# Reading a Nanobody Interface on Holo-[acyl-carrier-protein] Synthase

## The target and its site

The target is holo-[acyl-carrier-protein] synthase from Spirochaetia, possibly one domain of it. This enzyme attaches the phosphopantetheine arm that acyl carrier protein needs to do its work. The binder is a nanobody, a single antibody domain that reaches its target mainly through three loops, CDR1 to CDR3. Every structure here is a computer model, and every outcome is a forecast of how binding shifts, not a laboratory result.

Target sequence: MIHGIGVDIVHVPEFAAALKEPGTTFFQRYFSRVECDYCEFAPYDQRAYRYAVRYAAKEACLKALDGARIHSPAAFRFEYPEASVCKDEYGRPYFQFHGRLADYVSALQLQSRLSLSHTGDYAIAQVSMECVV

Starting nanobody: QVQLVESGGGLVQAGGSLRLSCAASGRISSNYRIGWFRQAPGKERDIVAAIYWSDGSTYYADSVKGRFTISRDNAKNTVYLQMNSLKPEDTAVYYCNAEKQTGYTWEPVDSWGQGTQVTVSS

Predicted structure:
Amino acid sequence: MIHGIGVDIVHVPEFAAALKEPGTTFFQRYFSRVECDYCEFAPYDQRAYRYAVRYAAKEACLKALDGARIHSPAAFRFEYPEASVCKDEYGRPYFQFHGRLADYVSALQLQSRLSLSHTGDYAIAQVSMECVV
Amino acid sequence: QVQLVESGGGLVQAGGSLRLSCAASGRISSNYRIGWFRQAPGKERDIVAAIYWSDGSTYYADSVKGRFTISRDNAKNTVYLQMNSLKPEDTAVYYCNAEKQTGYTWEPVDSWGQGTQVTVSS
């Protein structure tokens, strides 16, 4: 049973500029240590894309969680690093949830699906949240 | 700033081995990592391997994992790339570069050197 669906699109050059702002808290606010390590093990010109698509994934995740709460306020404050984007041994993206978000997802018996893509100047993420038995 | 000089390239037959050296002119602090990169003709420069100075941990590109080994000699202020089971697709100019950790990211501290040519014949 679908609980919610989310999509987000990021303009990579604008996102890259935000990452370079002096004194930024962007990395701390939006990414886990594991995600930073993955994004930083890339050619210099590819690092911004890796961050951008992960940011899109977290925004899409938030939207998917809110899908069942139309006309209702958010259930709790969404902490972006708690939705860590990982890759399996075949390169497929998935979420590893931590902290309060993990407790929330577990209590509702939700399972996420994540798809990522980019072309030209844009990165996109799609997330579905499903209630499982 | 730390200056790095690559050496040890050459012509080798497929299946052969080479060891590249990256000699640093200055002290390498614990907040640095040293990376090996390569650029084949007509292609973008790509990261091959990295070694983190703080704890000596290493990372490898999938295309070289199990064949290449990055290591360091703190006394000689030198980083090595041992390349075994070489393939024609490993043919490239190889560069080393130092990156300094700034919060969660890594930034280059020097310009690219001349590099060292590795050519693998079939």
């Amino acid at each position: 049973m679908i609980h919610g669906i989310g999509v987000d699109i990021v303009h990579v050059p604008e996102f890259a500029a935000a990452l370079k702002e002096p004194g930024t808290t962007f990395f701390q606010r939006y990414f886990s240590r594991v995600e930073c390590d993955y994004c930083e093990f890339a050619p210099y010109d590819q690092r911004a894309y890796r961050y951008a698509v992960r940011y899109a994934a977290k925004e899409a995740c938030l939207k998917a969680l809110d899908g069942a709460r139309i006309h209702s306020p958010a259930a709790f404050r969404f902490e972006y690093p708690e939705a860590s984007v990982c890759k399996d041994e075949y390169g497929r993206p998935y979420f590893q949830f931590h902290g309060r978000l993990a407790d929330y997802v577990s209590a509702l018996q939700l399972q996420s699906r994540l798809s990522l893509s980019h072309t030209g100047d844009y990165a996109i993420a799609q997330v579905s949240m499903e209630c499982v038995v | 700033q730390v200056q790095l000089v690559e050496s040890g390239g050459g012509l080798v037959q497929a299946g052969g081995s080479l060891r590249l050296s990256c000699a640093a002119s200055g002290r390498i602090s614990s907040n640095y990592r040293i990376g090996w990169f390569r650029q084949a003709p007509g292609k973008e420069r790509d990261i091959v391997a990295a070694i983190y100075w703080s704890d000596g941990s290493t990372y490898y590109a999938d295309s070289v994992k199990g064949r290449f080994t990055i290591s360091r000699d703190n006394a000689k202020n030198t980083v090595y790339l041992q390349m075994n089971s070489l393939k024609p697709e490993d043919t490239a100019v190889y560069y080393c570069n130092a990156e300094k950790q700034t919060g969660y990211t890594w930034e280059p501290v020097d310009s690219w050197g001349q590099g060292t040519q590795v050519t693998v014949s079939s």

Residues are numbered sequentially along each chain. The site on the target is mostly helical, with a short loop at Phe41, Ala42 and Pro43. It mixes greasy and aromatic residues (Phe27, Phe41, Tyr44) with charged ones (Asp37, Glu40, Arg47).

CDR3 supplies most of the starting contacts. Binder Glu99 pairs with target Arg47, Tyr104 rests on Phe27 and Gln28, Thr105 meets Phe27 and Glu40, and Trp106 lies against Glu40. From CDR1, Arg33 reaches Glu40. From CDR2, Tyr59 covers Phe41, with framework Ile47 alongside. This design is the first incumbent, the best so far, against which each mutant is compared.

## CDR3 and CDR1 against the helices

What happens when E99P and Y104M are made together in CDR3? Binder Glu99 hydrogen-bonds to target Tyr44, lies against it, and forms a salt bridge with Arg47, while Tyr104 covers Phe27 and Gln28. The pair gives a predicted loss, and the incumbent stays. The model cannot place either new side chain reliably. Proline has no charge to offer Arg47, which may be part of the problem, though the two substitutions cannot be separated.

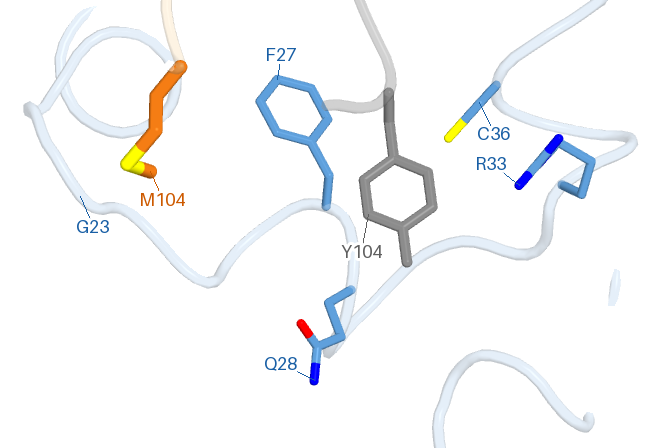
Close-up of Y104M laid onto the earlier design's pose, with the old side chain gray, the new one orange and target residues including Phe27, Gln28 and Cys36 blue. Each close-up shows one of several predicted models, with close polar atoms joined by dashes; the description keeps to bonds found in a majority of the models.

Does the interface tolerate R33N in CDR1 with Y104F in CDR3? The side chain of binder Arg33 hydrogen-bonds to the backbone of target Glu40, although it also sits near the like-charged Arg47. Tyr104 still covers Phe27 and Gln28. This mutant is computed to be unfavorable, so the incumbent is kept. No trustworthy placement emerges for Asn33 or Phe104. Asparagine gives up the positive charge beside acidic Glu40, and phenylalanine gives up a hydroxyl; either could matter.

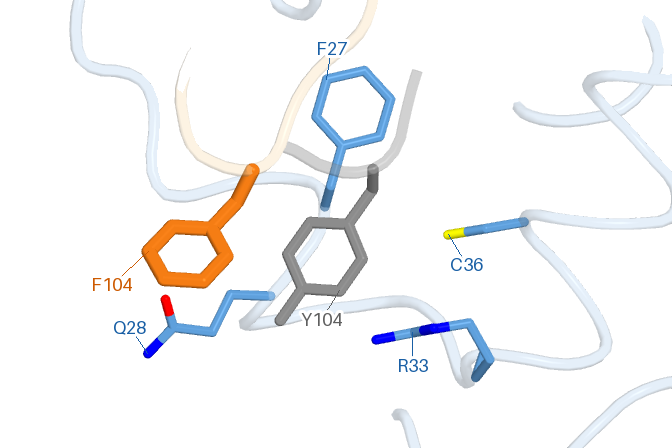
Close-up of Y104F laid onto the earlier design's pose, near target residues Phe27, Gln28, Arg33 and Cys36.

## CDR2 near Phe41, CDR3 near Tyr44

Now take two modest changes, A50G in CDR2 and P108T in CDR3. How do they fare? Binder Ala50 makes only marginal contact with target Phe41, while Pro108 sits against Tyr44. A predicted loss follows, and neither substitution is carried forward. The modelled position of the mutant is too uncertain to list new contacts, and the old ones do not clearly explain the result.

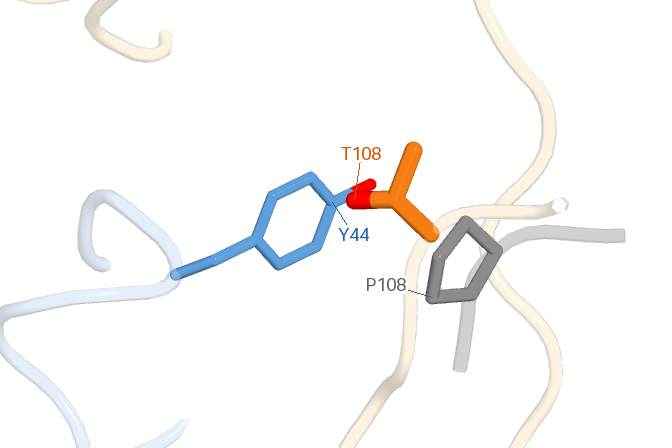
Close-up of P108T laid onto the earlier design's pose, beside target Tyr44.

What if Y59F in CDR2 is joined by P108A in CDR3? Binder Tyr59 covers target Phe41, and Pro108 rests on Tyr44. The mutant is computed to be unfavorable, leaving the incumbent in place. Its contacts cannot be read with confidence. Alanine is smaller than proline and offers Tyr44 less surface, a possible contributor, but Y59F may equally be at fault.

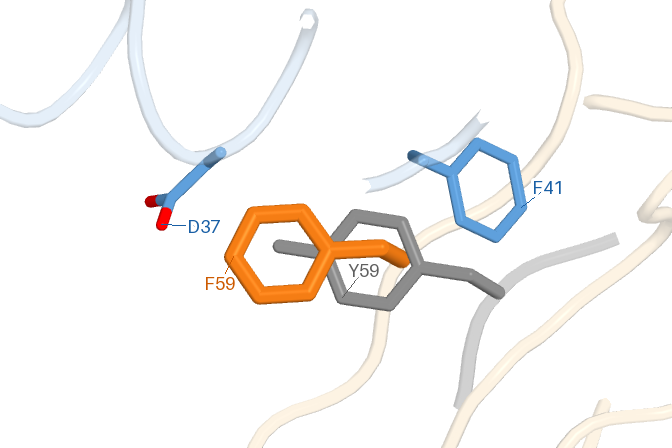
Close-up of Y59F, with target residues Asp37 and Phe41.

Can Y104L and P108R replace their CDR3 predecessors? Tyr104 lies on target Phe27 and Gln28, and Pro108 on Tyr44. Again the prediction is a loss, and the incumbent survives. Neither Leu104 nor Arg108 settles into a dependable modelled position. Leucine is greasy but lacks tyrosine's aromatic ring and hydroxyl, so it may be a poorer partner for Phe27 and Gln28.

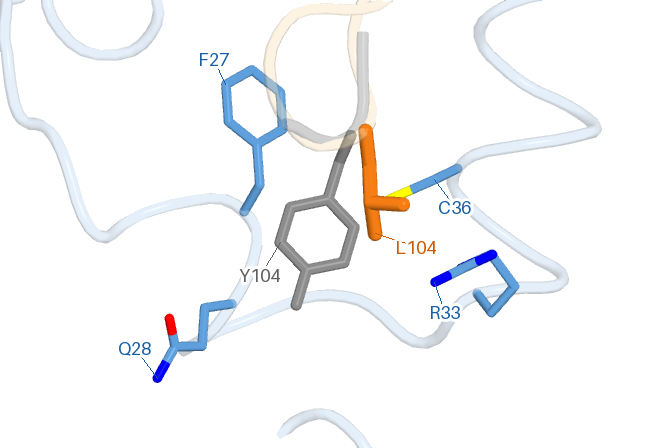
Close-up of Y104L laid onto the earlier design's pose, near target residues Phe27, Gln28, Arg33 and Cys36.

How does the nanobody respond to R33Y in CDR1 combined with Y59F in CDR2? Arg33 bonds to the backbone of target Glu40 and lies near Arg47; Tyr59 covers Phe41. Computed binding worsens, so both substitutions are dropped. The new side chains have no well-defined partners in the model. Tyrosine is neutral, and losing arginine's positive charge near Glu40 is a plausible cost, even though it also removes the like charge near Arg47.

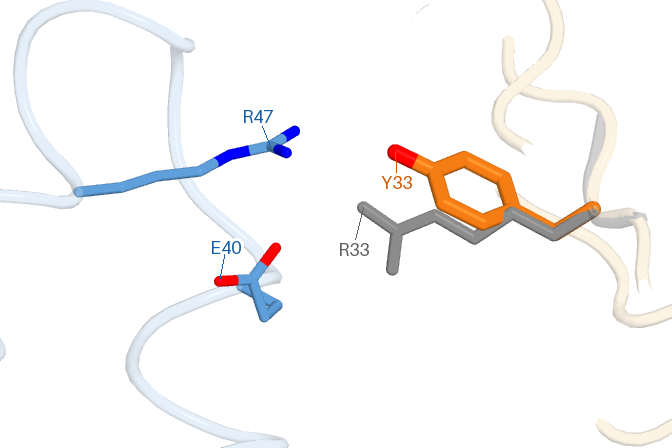
Close-up of R33Y laid onto the earlier design's pose, with target residues Glu40 and Arg47.

Would acids at two CDR3 positions, E99D and Y104D, serve the interface? Binder Glu99 contacts target Tyr44 and pairs with Arg47, and Tyr104 covers Phe27 and Gln28. The answer is a predicted loss, and the incumbent remains. The model gives no firm placement for either aspartate. Asp99 keeps the negative charge on a shorter side chain, whereas Asp104 sets a charge where an aromatic ring met greasy Phe27, probably a poor exchange.

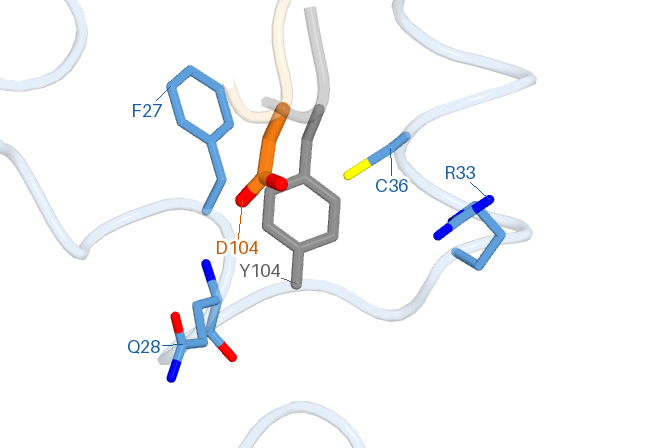
Close-up of Y104D laid onto the earlier design's pose, near target residues Phe27, Gln28, Arg33 and Cys36.

## Thr105 and its neighbours

What do R33H in CDR1 and T105K in CDR3 do together? Arg33 holds the backbone of target Glu40, and Thr105 touches both Phe27 and Glu40. The mutant is computed to be unfavorable, and the incumbent stands. Its new contacts remain unresolved. Lysine carries a charge opposite to that of Glu40, but it also brings that charge close to greasy Phe27, which may offset any benefit.

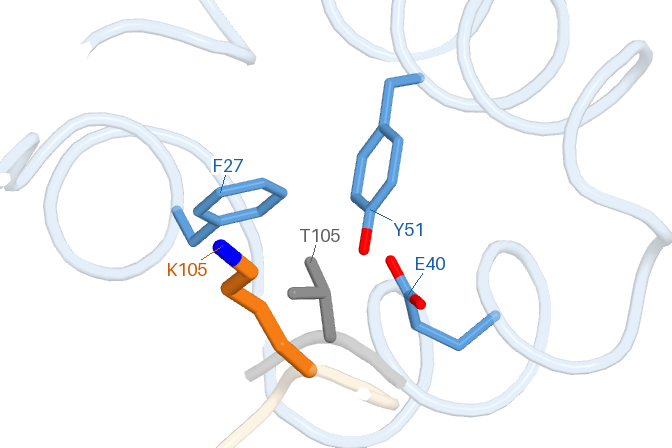
Close-up of T105K, with target residues Phe27, Glu40 and Tyr51.

Consider T105N and P108L, both in CDR3: one polar replacement, one greasy. What is the result? Thr105 meets target Phe27 and Glu40, and Pro108 rests on Tyr44. Binding is predicted to weaken, so the incumbent is unchanged. Where Asn105 and Leu108 end up is uncertain. Asparagine is larger and more polar than threonine, perhaps a worse match for Phe27, but leucine may share the blame.

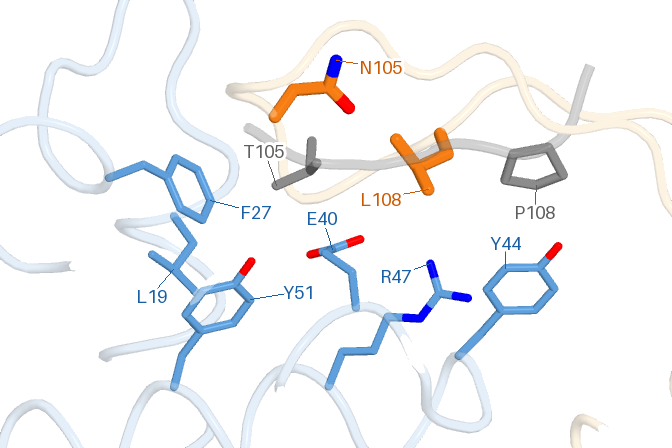
Close-up of T105N and P108L laid onto the earlier design's pose, near target residues including Phe27, Glu40, Tyr44 and Arg47.

Does a larger ring help in CDR2 when Y59W is paired with P108S in CDR3? Tyr59 covers target Phe41, while Pro108 lies on Tyr44. The combination yields a predicted loss and is set aside. No new contact can be assigned reliably. Tryptophan is bulkier than tyrosine and may not fit the same space, while serine offers Tyr44 a smaller, more polar surface; the data do not choose between them.

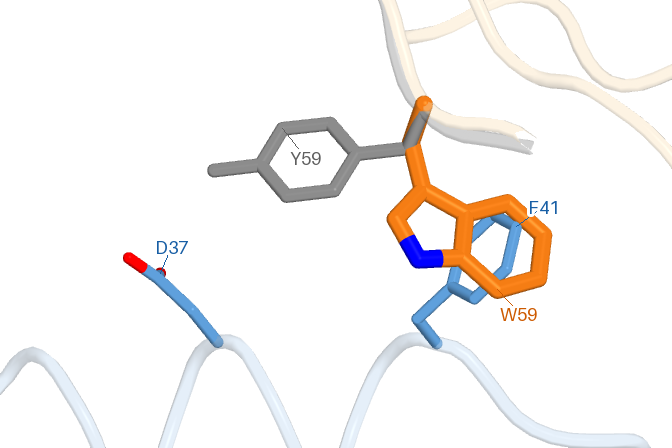
Close-up of Y59W laid onto the earlier design's pose, with target residues Asp37 and Phe41.

What becomes of CDR3 with Y104M and P108E? The incumbent's Tyr104 covers target Phe27 and Gln28, and its Pro108 touches Tyr44. This mutant too is computed to be unfavorable, and the incumbent holds. Both new side chains lack a clear modelled location. Methionine supplies grease without an aromatic ring, and glutamate puts a charge against Tyr44; either change could hurt.

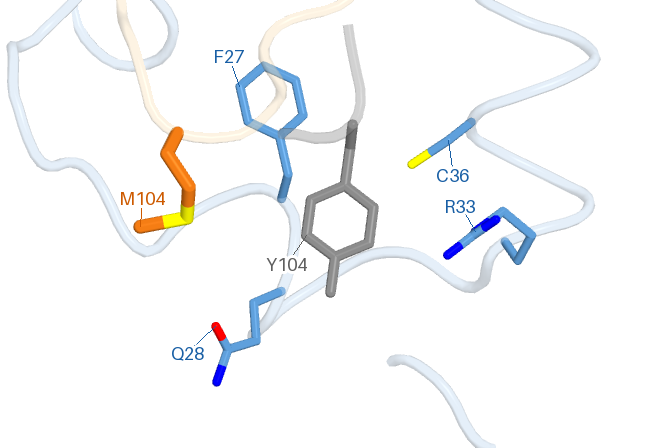
Close-up of Y104M laid onto the earlier design's pose, near target residues Phe27, Gln28, Arg33 and Cys36.

## Position 50 at the edge of CDR2

How does the design change with A50S in CDR2 and P108Q in CDR3? Ala50 grazes target Phe41, and Pro108 rests on Tyr44. Here the outcome is a predicted gain, and the mutant becomes the incumbent with both substitutions. Ser50 still only grazes Phe41, and Gln108 still lies against Tyr44. The contacts are essentially the same, so they do not explain the improvement or show which substitution supplies it.

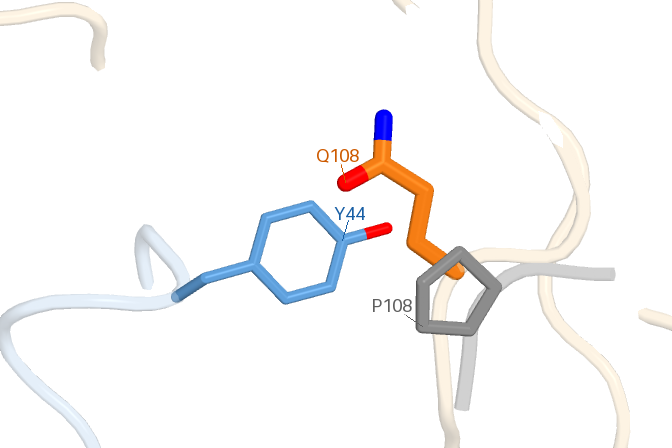
Close-up of P108Q beside target Tyr44.

With serine now at 50, what does S50P do on its own? Ser50 has only a marginal contact with target Phe41. The substitution is computed to be unfavorable, and serine stays. Pro50 does press on Phe41, as does binder Ala61, but Tyr59 loses its contact there and Tyr104 loses Phe27. The new greasy contacts probably do not repay the two lost aromatic ones.

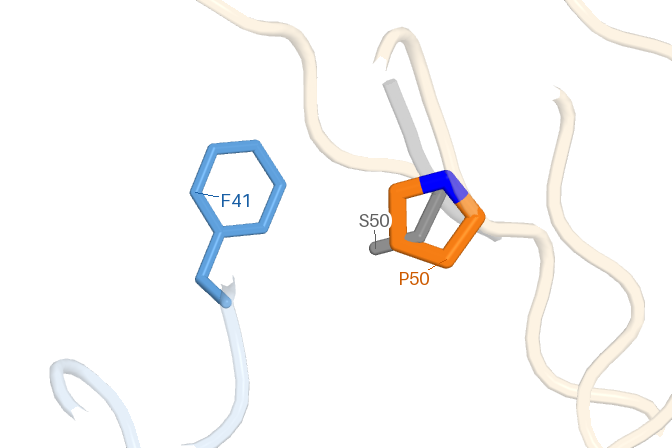
Close-up of S50P beside target Phe41.

## The CDR3 tip and position 59

What if two CDR3 aromatics change, through Y104F and W106Y? In the incumbent, Tyr104 covers target Phe27, Gln28 and Cys36. Trp106 lies against Glu40, and its backbone hydrogen-bonds to Glu40 and Arg47. The predicted loss is large, and the incumbent is retained. The mutant's binding position is not modelled with confidence. Tyrosine is smaller than tryptophan and may cover Glu40 less fully, but the share owed to each substitution is unknown.

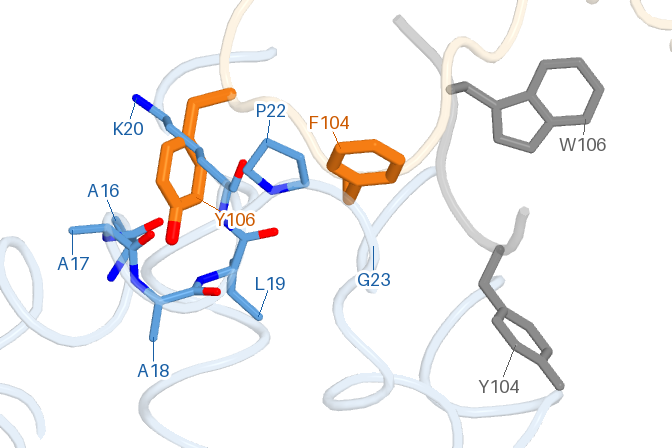
Close-up of W106Y and Y104F laid onto the earlier design's pose, near target residues including Leu19, Lys20 and Pro22.

Can two lysines, Y59K in CDR2 and E107K in CDR3, suit this surface? Tyr59 covers target Phe41, and Glu107 has no lasting contact with the target. Together they bring a predicted gain, and both enter the incumbent. The side chain of Lys59 hydrogen-bonds to the backbone of Asp37 while still covering Phe41; Lys107 comes only marginally near Lys20, and Tyr104 gives up Phe27. A positive charge near acidic Asp37 is a likely advantage, though the contribution of E107K is not isolated.

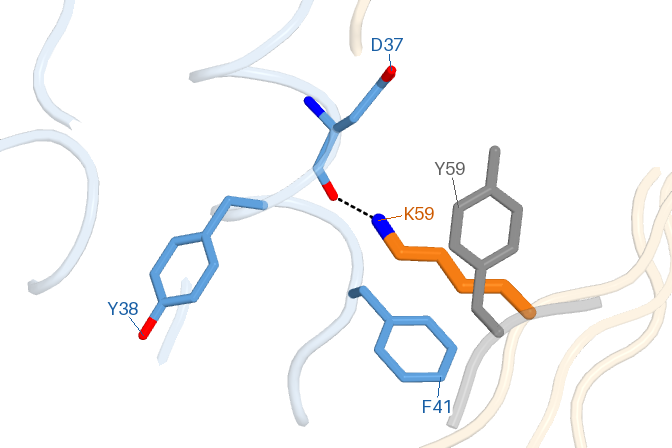
Close-up of Y59K, with target residues Asp37, Tyr38 and Phe41.

What does Q108P do alone, restoring the original CDR3 residue in the changed background? Gln108 lies against target Tyr44. The single substitution is computed to be favorable, and it becomes part of the incumbent. Pro108 keeps the Tyr44 contact. Elsewhere, binder Phe37 and Arg45 now meet Pro43, and binder Glu44 bonds to Gln46 and is no longer close to like-charged Asp45. In exchange, Asn97 loses its hydrogen bond to Tyr44, and Glu99 no longer lies against that ring. Compact, greasy proline may suit Tyr44 better than polar glutamine.

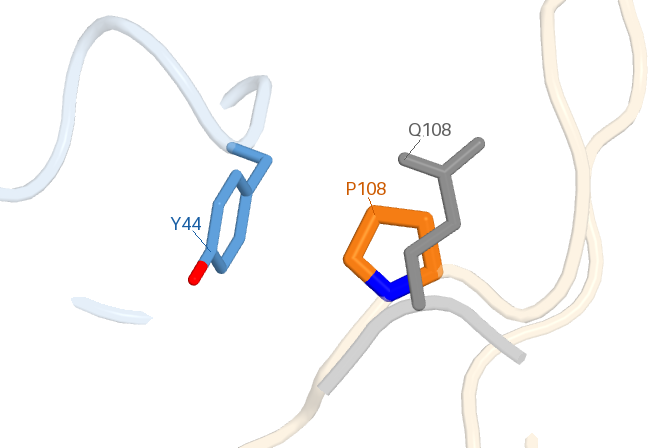
Close-up of Q108P beside target Tyr44.

How do T105H and W106N affect the CDR3 tip? Thr105 touches target Phe27 and Glu40, and Trp106 covers Glu40 while its backbone bonds to Glu40 and Arg47. A large predicted loss results, and the incumbent is untouched. Neither replacement has a dependable modelled position. Asparagine lacks tryptophan's broad aromatic surface, a probable cost, though T105H could add to it.

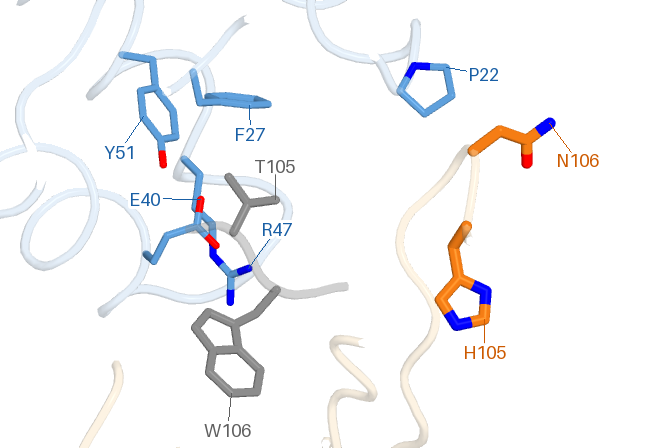
Close-up of W106N and T105H laid onto the earlier design's pose, near target residues Phe27, Glu40, Arg47 and Tyr51.

The overall best is therefore the design with Ser50, Lys59, Lys107 and Pro108. It differs from the start by A50S, Y59K and E107K, and its predicted improvement over that start is large.

Final nanobody: QVQLVESGGGLVQAGGSLRLSCAASGRISSNYRIGWFRQAPGKERDIVASIYWSDGSTKYADSVKGRFTISRDNAKNTVYLQMNSLKPEDTAVYYCNAEKQTGYTWKPVDSWGQGTQVTVSS

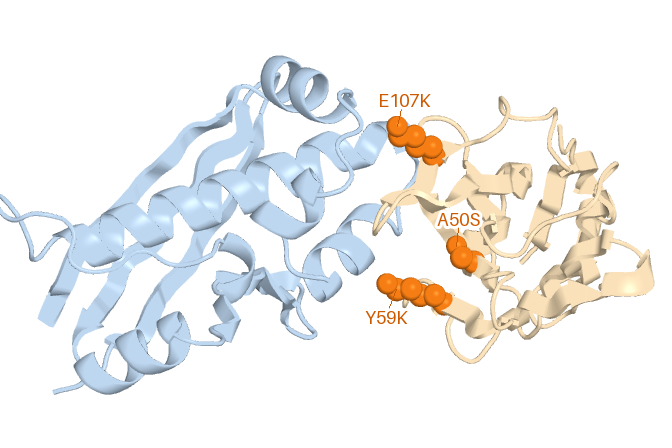
The whole final complex, with the target pale blue, the binder pale orange and the side chains that differ from the start shown as orange spheres.

## What this target wants from a binder

The predictions favor a CDR3 that keeps its original character. Trp106 covers target Glu40, and both large losses include its replacement, though always with a neighbour changed too. Thr105, small and modestly polar, fits between Phe27 and Glu40; lysine, asparagine and histidine all appear in losing pairs. Tyr104 calls for an aromatic ring with a hydroxyl, since phenylalanine, methionine, leucine and aspartate each accompany a loss. Glu99 offers a negative charge to Arg47, and neither proline nor the shorter aspartate does well in its pair.

In CDR1, the predictions favor arginine at 33, near Glu40, over asparagine, tyrosine or histidine, again judged only in pairs. At 59 in CDR2, they favor a long, positively charged side chain that reaches Asp37 and still covers Phe41, with the caution that Y59K arrives alongside E107K.

Two lessons rest on single substitutions. Proline at 108 is favored over glutamine against Tyr44 in the later background, and proline at 50 is best avoided beside Phe41. Serine at 50 is carried in the best design, but its own benefit is unproven. The broader advice is to preserve the aromatic and charged contacts of CDR3, and to look for gains at the CDR2 edge, where a positive charge can meet the target's acidic surface.